Engineer: The target is a virulence factor domain-containing protein from Rhodobacterales.

Target sequence: MSDLTLLCWRDIPAQIIVGKGRKAIKIQLSDKFEKAIDRCAMKANLKDSDSYLGEWKKLVFKHSESTDKEAAEKESDRLEQKFDAKTLKLYVDNDGWTPIQFK

Starting minibinder: GEEEEEEEEEEFRELLRELKELIKEYRKLKRKGDRRLARKALKAIRKVIRKGISEFDDPEDTIERLRRFIRRIQ

The predicted pose of the binder on its target:
């Protein structure tokens, strides 16, 4: 079993990494995610790059799929479906953090 | 191997050079009070940062290296 890592800016995911090192399977989520992150960073009035960098975090899970690639693809599909346009707007309106109605 | 590690380090140094130039431009625009162009420069800086985080092997290490670099040139 390998680690599945979500690279997030605040609570908005940007990248999925399964496994370790150069052979890790990486999936960059679609452009809507980075656009949402950009809107949040601009709204939060983060005026220096150090503050922006400080909001990146990783979340690590274990996966039970047959392969690392399969795990990465399943998580990508899940996140792409979960974060539709309405959901991303709610995250942006909540400054990139998970809205209360989802907790 | 060793050759791939050297290529990756060279790519990282190129990213740092690009980042340094954008930060210099951002500071100049901010001093001039050109808020629209300063905002555009800041977006470009964030785009370069995201590129670095996505392209290199270890995002956490990349973030920490970028933070050290930025603190050094301030």
């Amino acid at each position: 079993m390998s680690d599945l890592t979500l690279l997030c800016w605040r609570d908005i995911p940007a990248q999925i990494i399964v496994g370790k090192g150069r052979k890790a399977i990486k999936i960059q989520l679609s452009d809507k995610f980075e656009k949402a992150i950009d809107r949040c960073a601009m709204k939060a009035n983060l005026k220096d790059s150090d503050s922006y960098l400080g909001e990146w975090k990783k979340l690590v899970f274990k996966h039970s799929e047959s392969t690392d690639k399969e795990a990465a693809e399943k998580e990508s599909d899940r996140l792409e479906q979960k974060f539709d346009a309405k959901t991303l707007k709610l995250y942006v309106d909540n400054d990139g953090w998970t809205p209360i109605q989802f907790k | 191997g060793e050759e791939e590690e050297e290529e990756e380090e060279e790519e990282f140094r190129e990213l740092l050079r690009e980042l340094k130039e954008l930060i210099k431009e951002y500071r100049k625009l901010k001093r001039k009070g050109d808020r629209r162009l300063a905002r555009k420069a800041l977006k470009a800086i964030r785009k370069v940062i995201r590129k670095g985080i996505s392209e290199f092997d270890d995002p956490e290490d990349t973030i920490e290296r970028l933070r050290r670099f930025i603190r050094r040139i301030q």

Analyst: All structures and binding effects here are computed, not measured.

Engineer: What happens when the binder takes K to W at position 30, I to A at 53, L to W at 66 and R to N at 67?

Analyst: It ranks far worse, and the pose changes. Binder A53 loses packing against target W56, and N67 gives up the salt bridge to target D50. Both new tryptophans find contacts, but no single swap can be blamed.

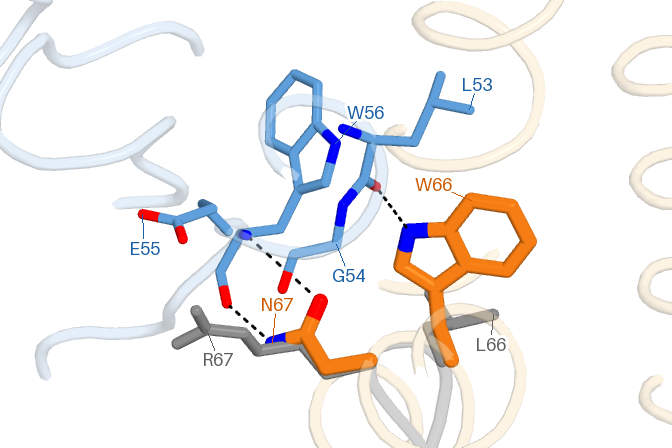
Swaps L to W at 66 and R to N at 67 near target L53, G54 and W56, with the old binder overlaid on the new pose (old side chains gray, new orange, target blue). Each close-up shows one of several predicted models, with close polar atoms joined by dashes; a bond that most other predictions lack is treated as absent in the text.

Engineer: And R to F at position 46 with P to Y at 59?

Analyst: The calculation strongly disfavors the pair. Binder F46 adds packing on target M42, and Y59 hydrogen-bonds to the target backbone at W56 and K57. However, binder I63 loses its packing and D57 its salt bridge to target R22, perhaps outweighing those gains.

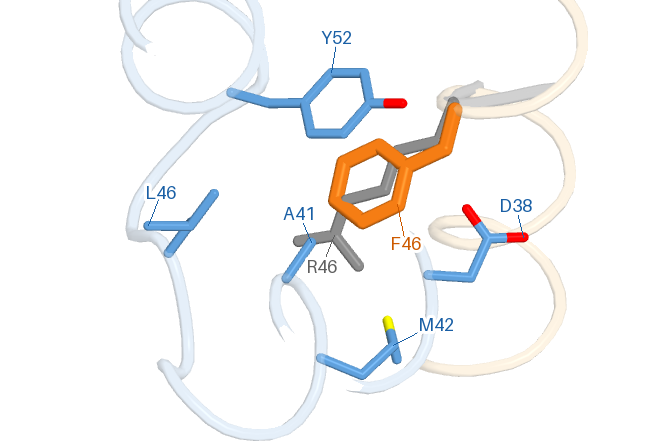
R to F at 46, beside target A41, M42 and Y52.

Engineer: What about R to D at position 67?

Analyst: It comes out far behind in the prediction. The arginine in the binder's third helix pairs with target D50 and rests against target L53. Aspartate puts like charges together, so repulsion is a likely cause.

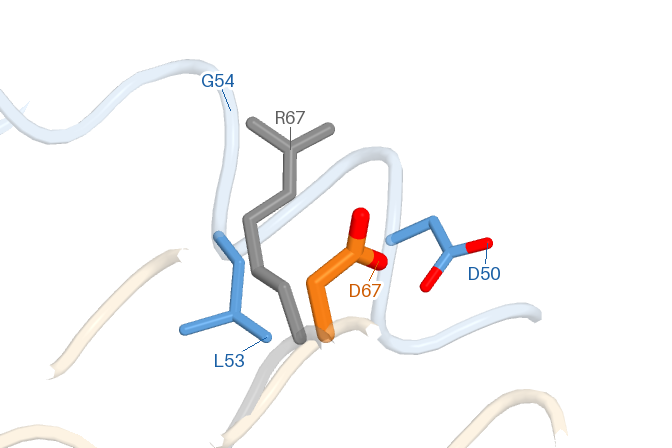
R to D at 67, beside target D50, L53 and G54.

Engineer: Next is K to R at position 43.

Analyst: That is expected to enhance affinity, and it becomes the incumbent. This second-helix residue still lies against target M42 but now forms a salt bridge with target D38, plausibly through arginine's longer reach.

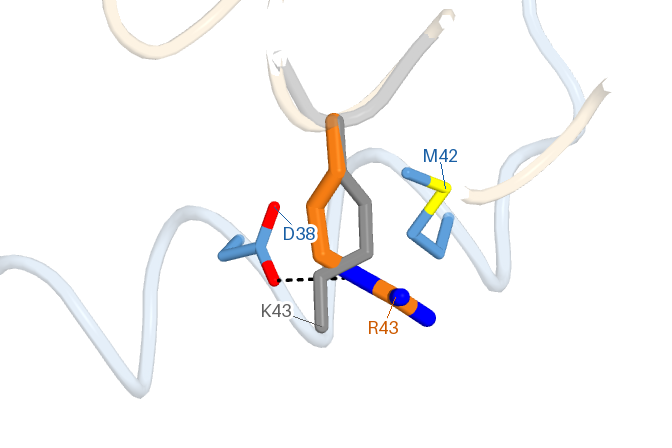
K to R at 43, beside target D38 and M42.

Engineer: How does P to Y at position 59 fare alone?

Analyst: Far worse than the incumbent, by the calculation. Proline sits against target L7 and I17, whereas this tyrosine touches only target K58. The binder's F56 also loses its backbone hydrogen bond to target K26, suggesting a displaced loop.

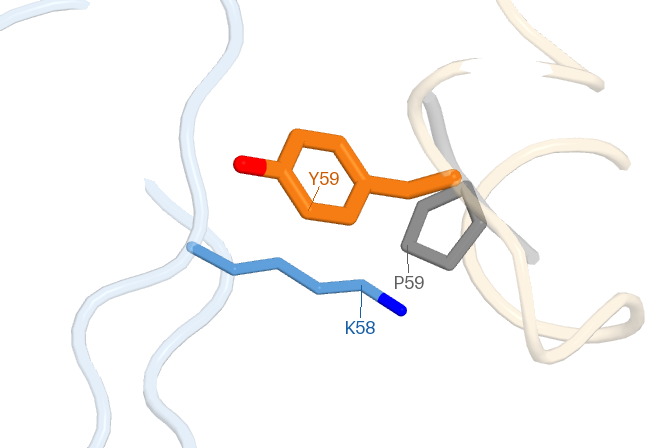
P to Y at 59 near target K58, with the old binder overlaid on the new pose.

Engineer: And F to D at position 56, in that loop?

Analyst: Predicted affinity falls sharply. The backbone bond to target K26 survives, so the contacts don't explain it. Perhaps the loop needs a nonpolar side chain to hold its shape.

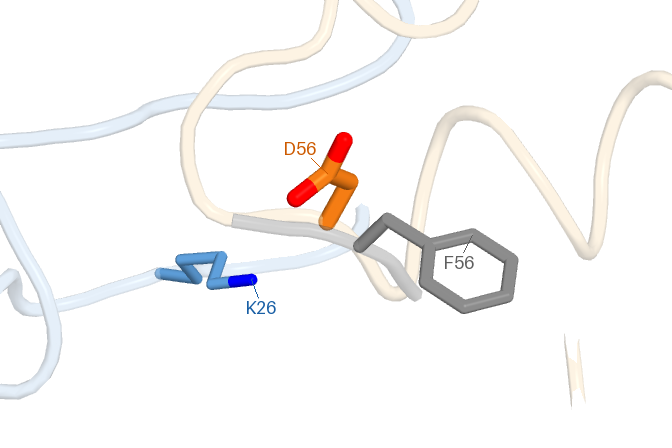
F to D at 56, beside target K26.

Engineer: Suppose we take P to G at position 59.

Analyst: It ranks worse. Glycine offers nothing to target L7 and I17, and may loosen the start of the binder's third helix. Binder D57 replaces E60 as the partner of target K58.

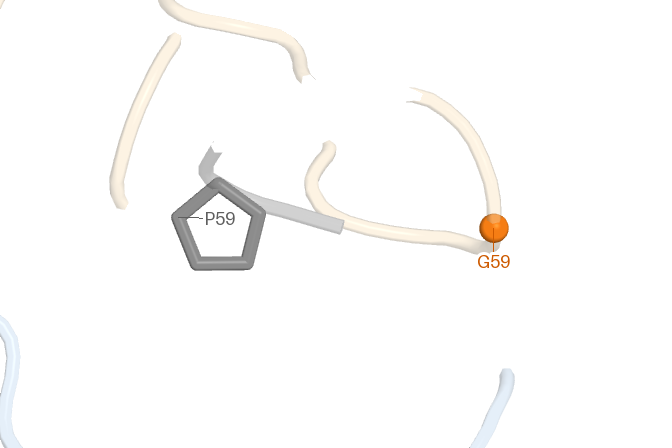
P to G at 59, with the old binder overlaid on the new pose.

Engineer: What of E to D at position 8, R to K at 39, L to H at 42 and R to E at 50?

Analyst: The set is heavily disfavored. Binder D8 keeps the salt bridge to target R22, and K39 and H42 touch target M42. At binder position 50, attraction to target E34 becomes repulsion, a likely though unisolated cause.

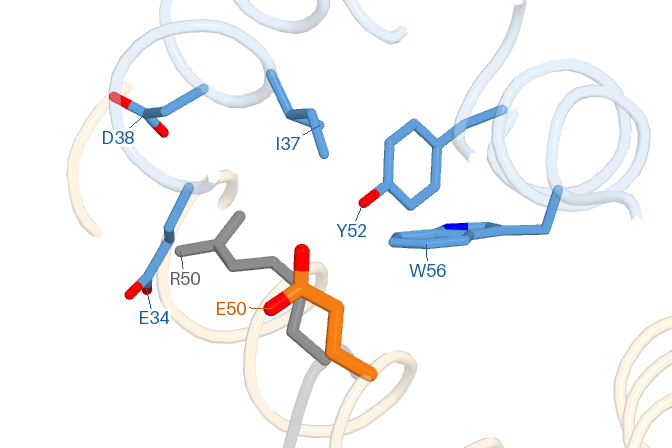
R to E at 50, beside target E34, D38, Y52 and W56.

Engineer: Then E to Y at position 5, R to L at 46, E to H at 60 and I to V at 70?

Analyst: These come out behind in the prediction. Binder L46 retains target Y52 but loses target A41, while H60 drops the salt bridge to target K58. Binder R43 also releases target D38. Any of these losses could contribute.

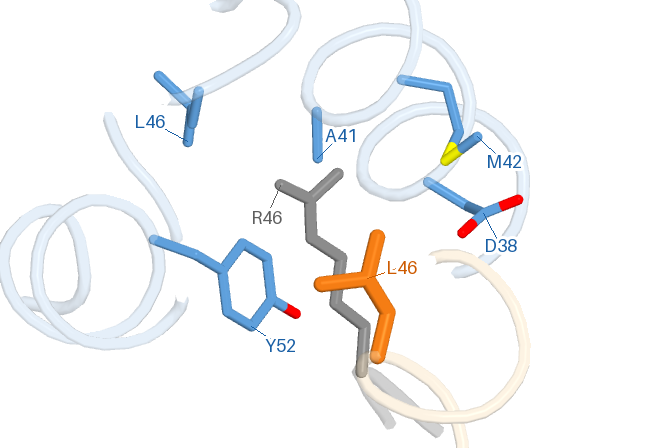
R to L at 46, beside target A41, M42 and Y52.

Engineer: Now R to F at position 46, S to L at 54, P to Y at 59 and E to D at 60.

Analyst: The calculation favors this combination, and all four swaps enter the incumbent. Binder F46 covers target A41, M42 and Y52. Binder L54 keeps serine's backbone bond to target Q15 and adds packing on target L7, A14, Q15 and W56. Binder Y59 contacts target L7 and bonds to the backbone of target W56 and K57, while D60 still pairs with target K58.

The same aromatic pair ranked far worse earlier, so context matters. The leucine's packing may make the difference, but binder positions 43 and 60 differ too.

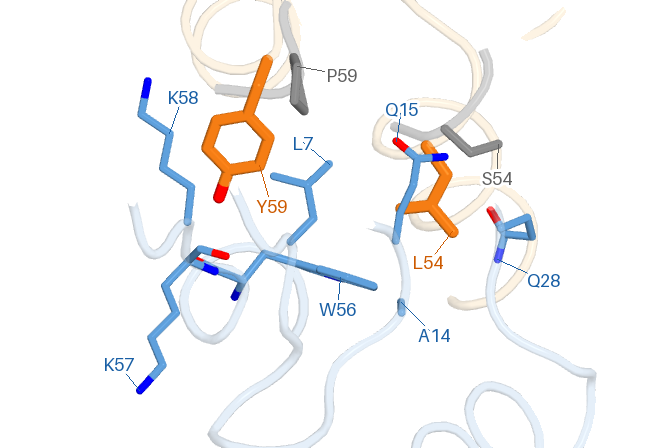
S to L at 54 and P to Y at 59, beside target L7, A14, Q15 and W56 to K58.

Engineer: What about I to T at position 49 with L to G at 66?

Analyst: They are expected to reduce affinity greatly. Binder T49 gains a hydrogen bond to target S49, but G66 only grazes target L53, where leucine packed. Lost nonpolar bulk and a less stable helix are both plausible reasons.

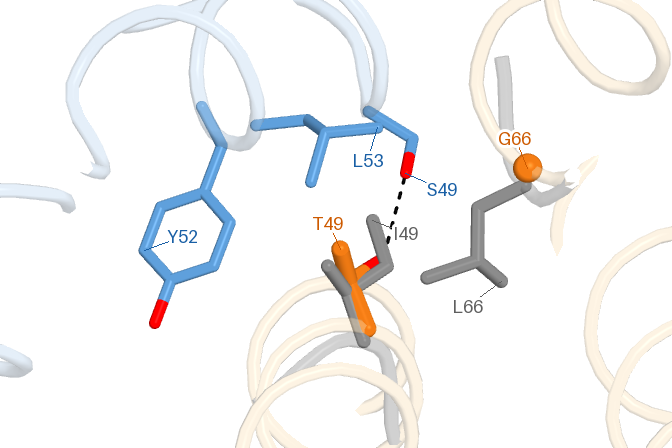
I to T at 49 and L to G at 66, beside target S49, Y52 and L53.

Engineer: And R to N at position 50 with L to F at 54?

Analyst: The ranking is about level, so the incumbent stays. Binder N50 trades the salt bridge with target E34 for hydrogen bonds to target E34 and Y52. Binder F54 gains target Q28 but leaves target L7. These exchanges may cancel.

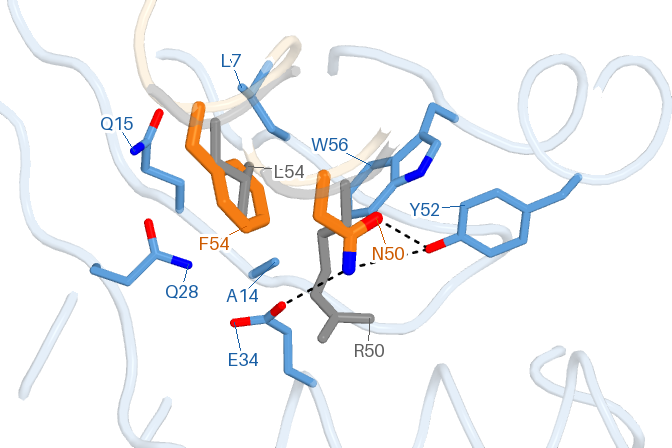
R to N at 50 and L to F at 54, beside target L7, Q28, E34, Y52 and W56.

Engineer: How about K to R at position 51?

Analyst: The prediction hardly moves. Neither side chain makes lasting contact with the target, and the charge is unchanged. Lysine stays.

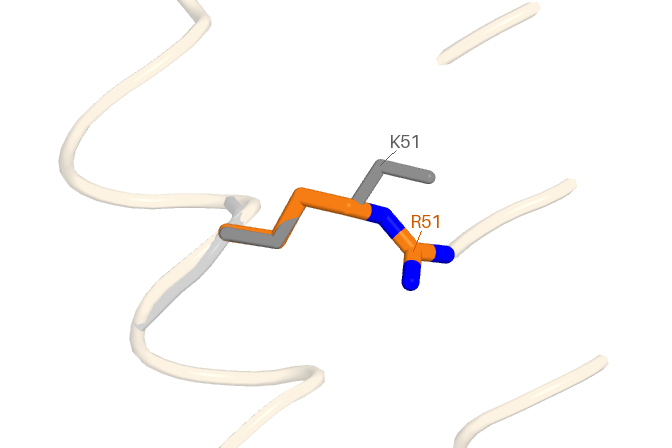
K to R at binder position 51.

Engineer: And I to V at position 45?

Analyst: It ranks about the same and isn't kept. Both residues only brush target S49, so removing a methyl group probably matters little.

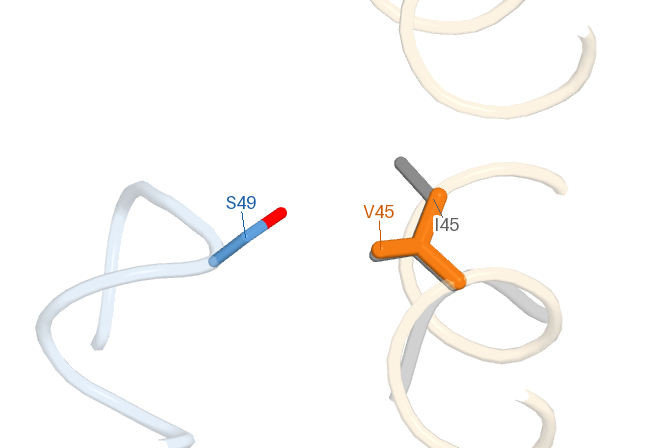
I to V at 45, beside target S49.

Engineer: Consider E to T at position 4, R to K at 39, L to F at 54 and Y to E at 59.

Analyst: Together they rank worse. Binder E59 gains a salt bridge to target K58 but loses tyrosine's backbone bonds and packing on target L7. Binder K39 loses a bond to the backbone of target M42. Wider packing by binder F54 apparently doesn't compensate.

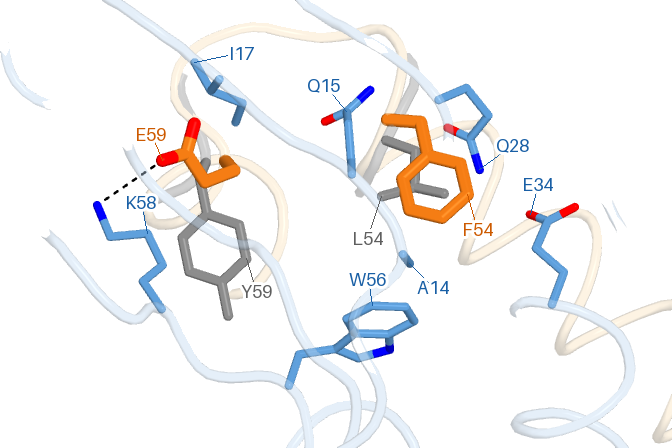
L to F at 54 and Y to E at 59, beside target Q15, Q28, W56 and K58.

Engineer: What about Y to H at position 26 with I to V at 63?

Analyst: This pair comes out ahead in the prediction and joins the incumbent. Binder H26 loses the bond to target K47's backbone, and V63 only skims target L53. Binder I49 regains packing on that leucine, but the contacts don't clearly explain the gain.

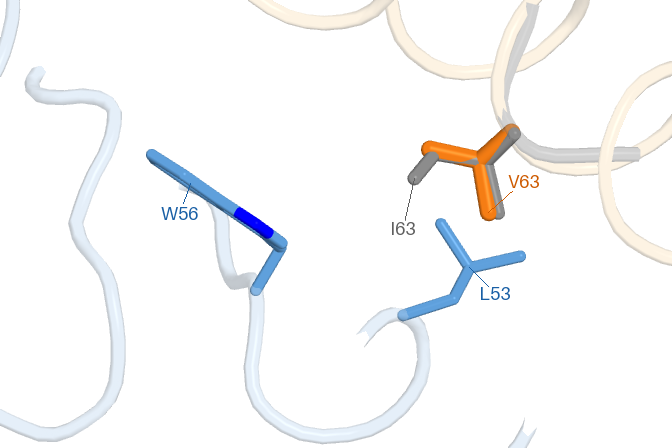
I to V at 63, beside target L53 and W56.

Engineer: And L to A at position 37 with F to M at 56?

Analyst: Expected affinity is essentially unchanged, so neither is kept. Binder position 37 has no stable target contact either way. Binder M56 makes a backbone bond to target K26, while D57 loses its salt bridge there. Methionine's acceptance fits a nonpolar preference in this loop.

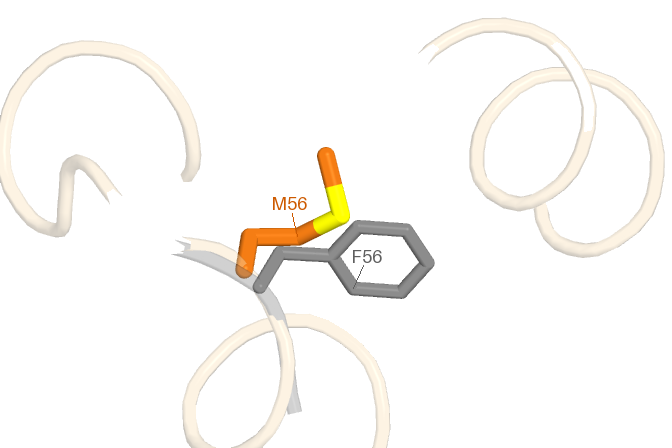
F to M at binder position 56.

Engineer: Which design is best overall?

Analyst: The incumbent, which ranks far better than the start and has a confidently predicted interface. It carries H26, R43, F46, L54, Y59, D60 and V63.

Final sequence: GEEEEEEEEEEFRELLRELKELIKEHRKLKRKGDRRLARKALRAIFKVIRKGILEFDDYDDTVERLRRFIRRIQ

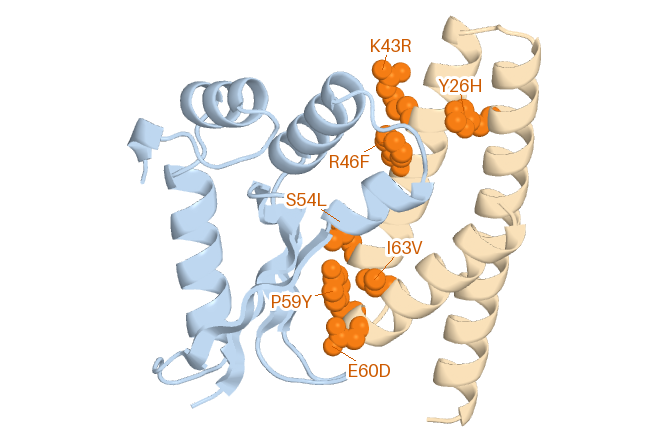
The final complex, with the target pale blue, the binder pale orange and changed side chains as orange spheres.

Engineer: What does this target want from a binder?

Analyst: The predictions favor a nonpolar center. Binder F46 covers target M42 and Y52, binder I49, I53 and L66 meet target L53, and binder L54 reaches target L7 and W56. Tyrosine at binder position 59 adds backbone bonds, but is favored only in combination.

Around that center, they favor complementary charges. Binder R50 and R71 pair with target E34 and D50, while binder E4, D57 and D60 face the target's basic R22, K26 and K58. Arginine is preferred at binder position 43, although its bridge to target D38 doesn't persist.

The calculations argue against acids at binder positions 56 and 67 and glycine at 59. Less certainly, since other swaps came along, they also disfavor an acid at 50 and trimming the nonpolar side chains at 49, 53 and 66.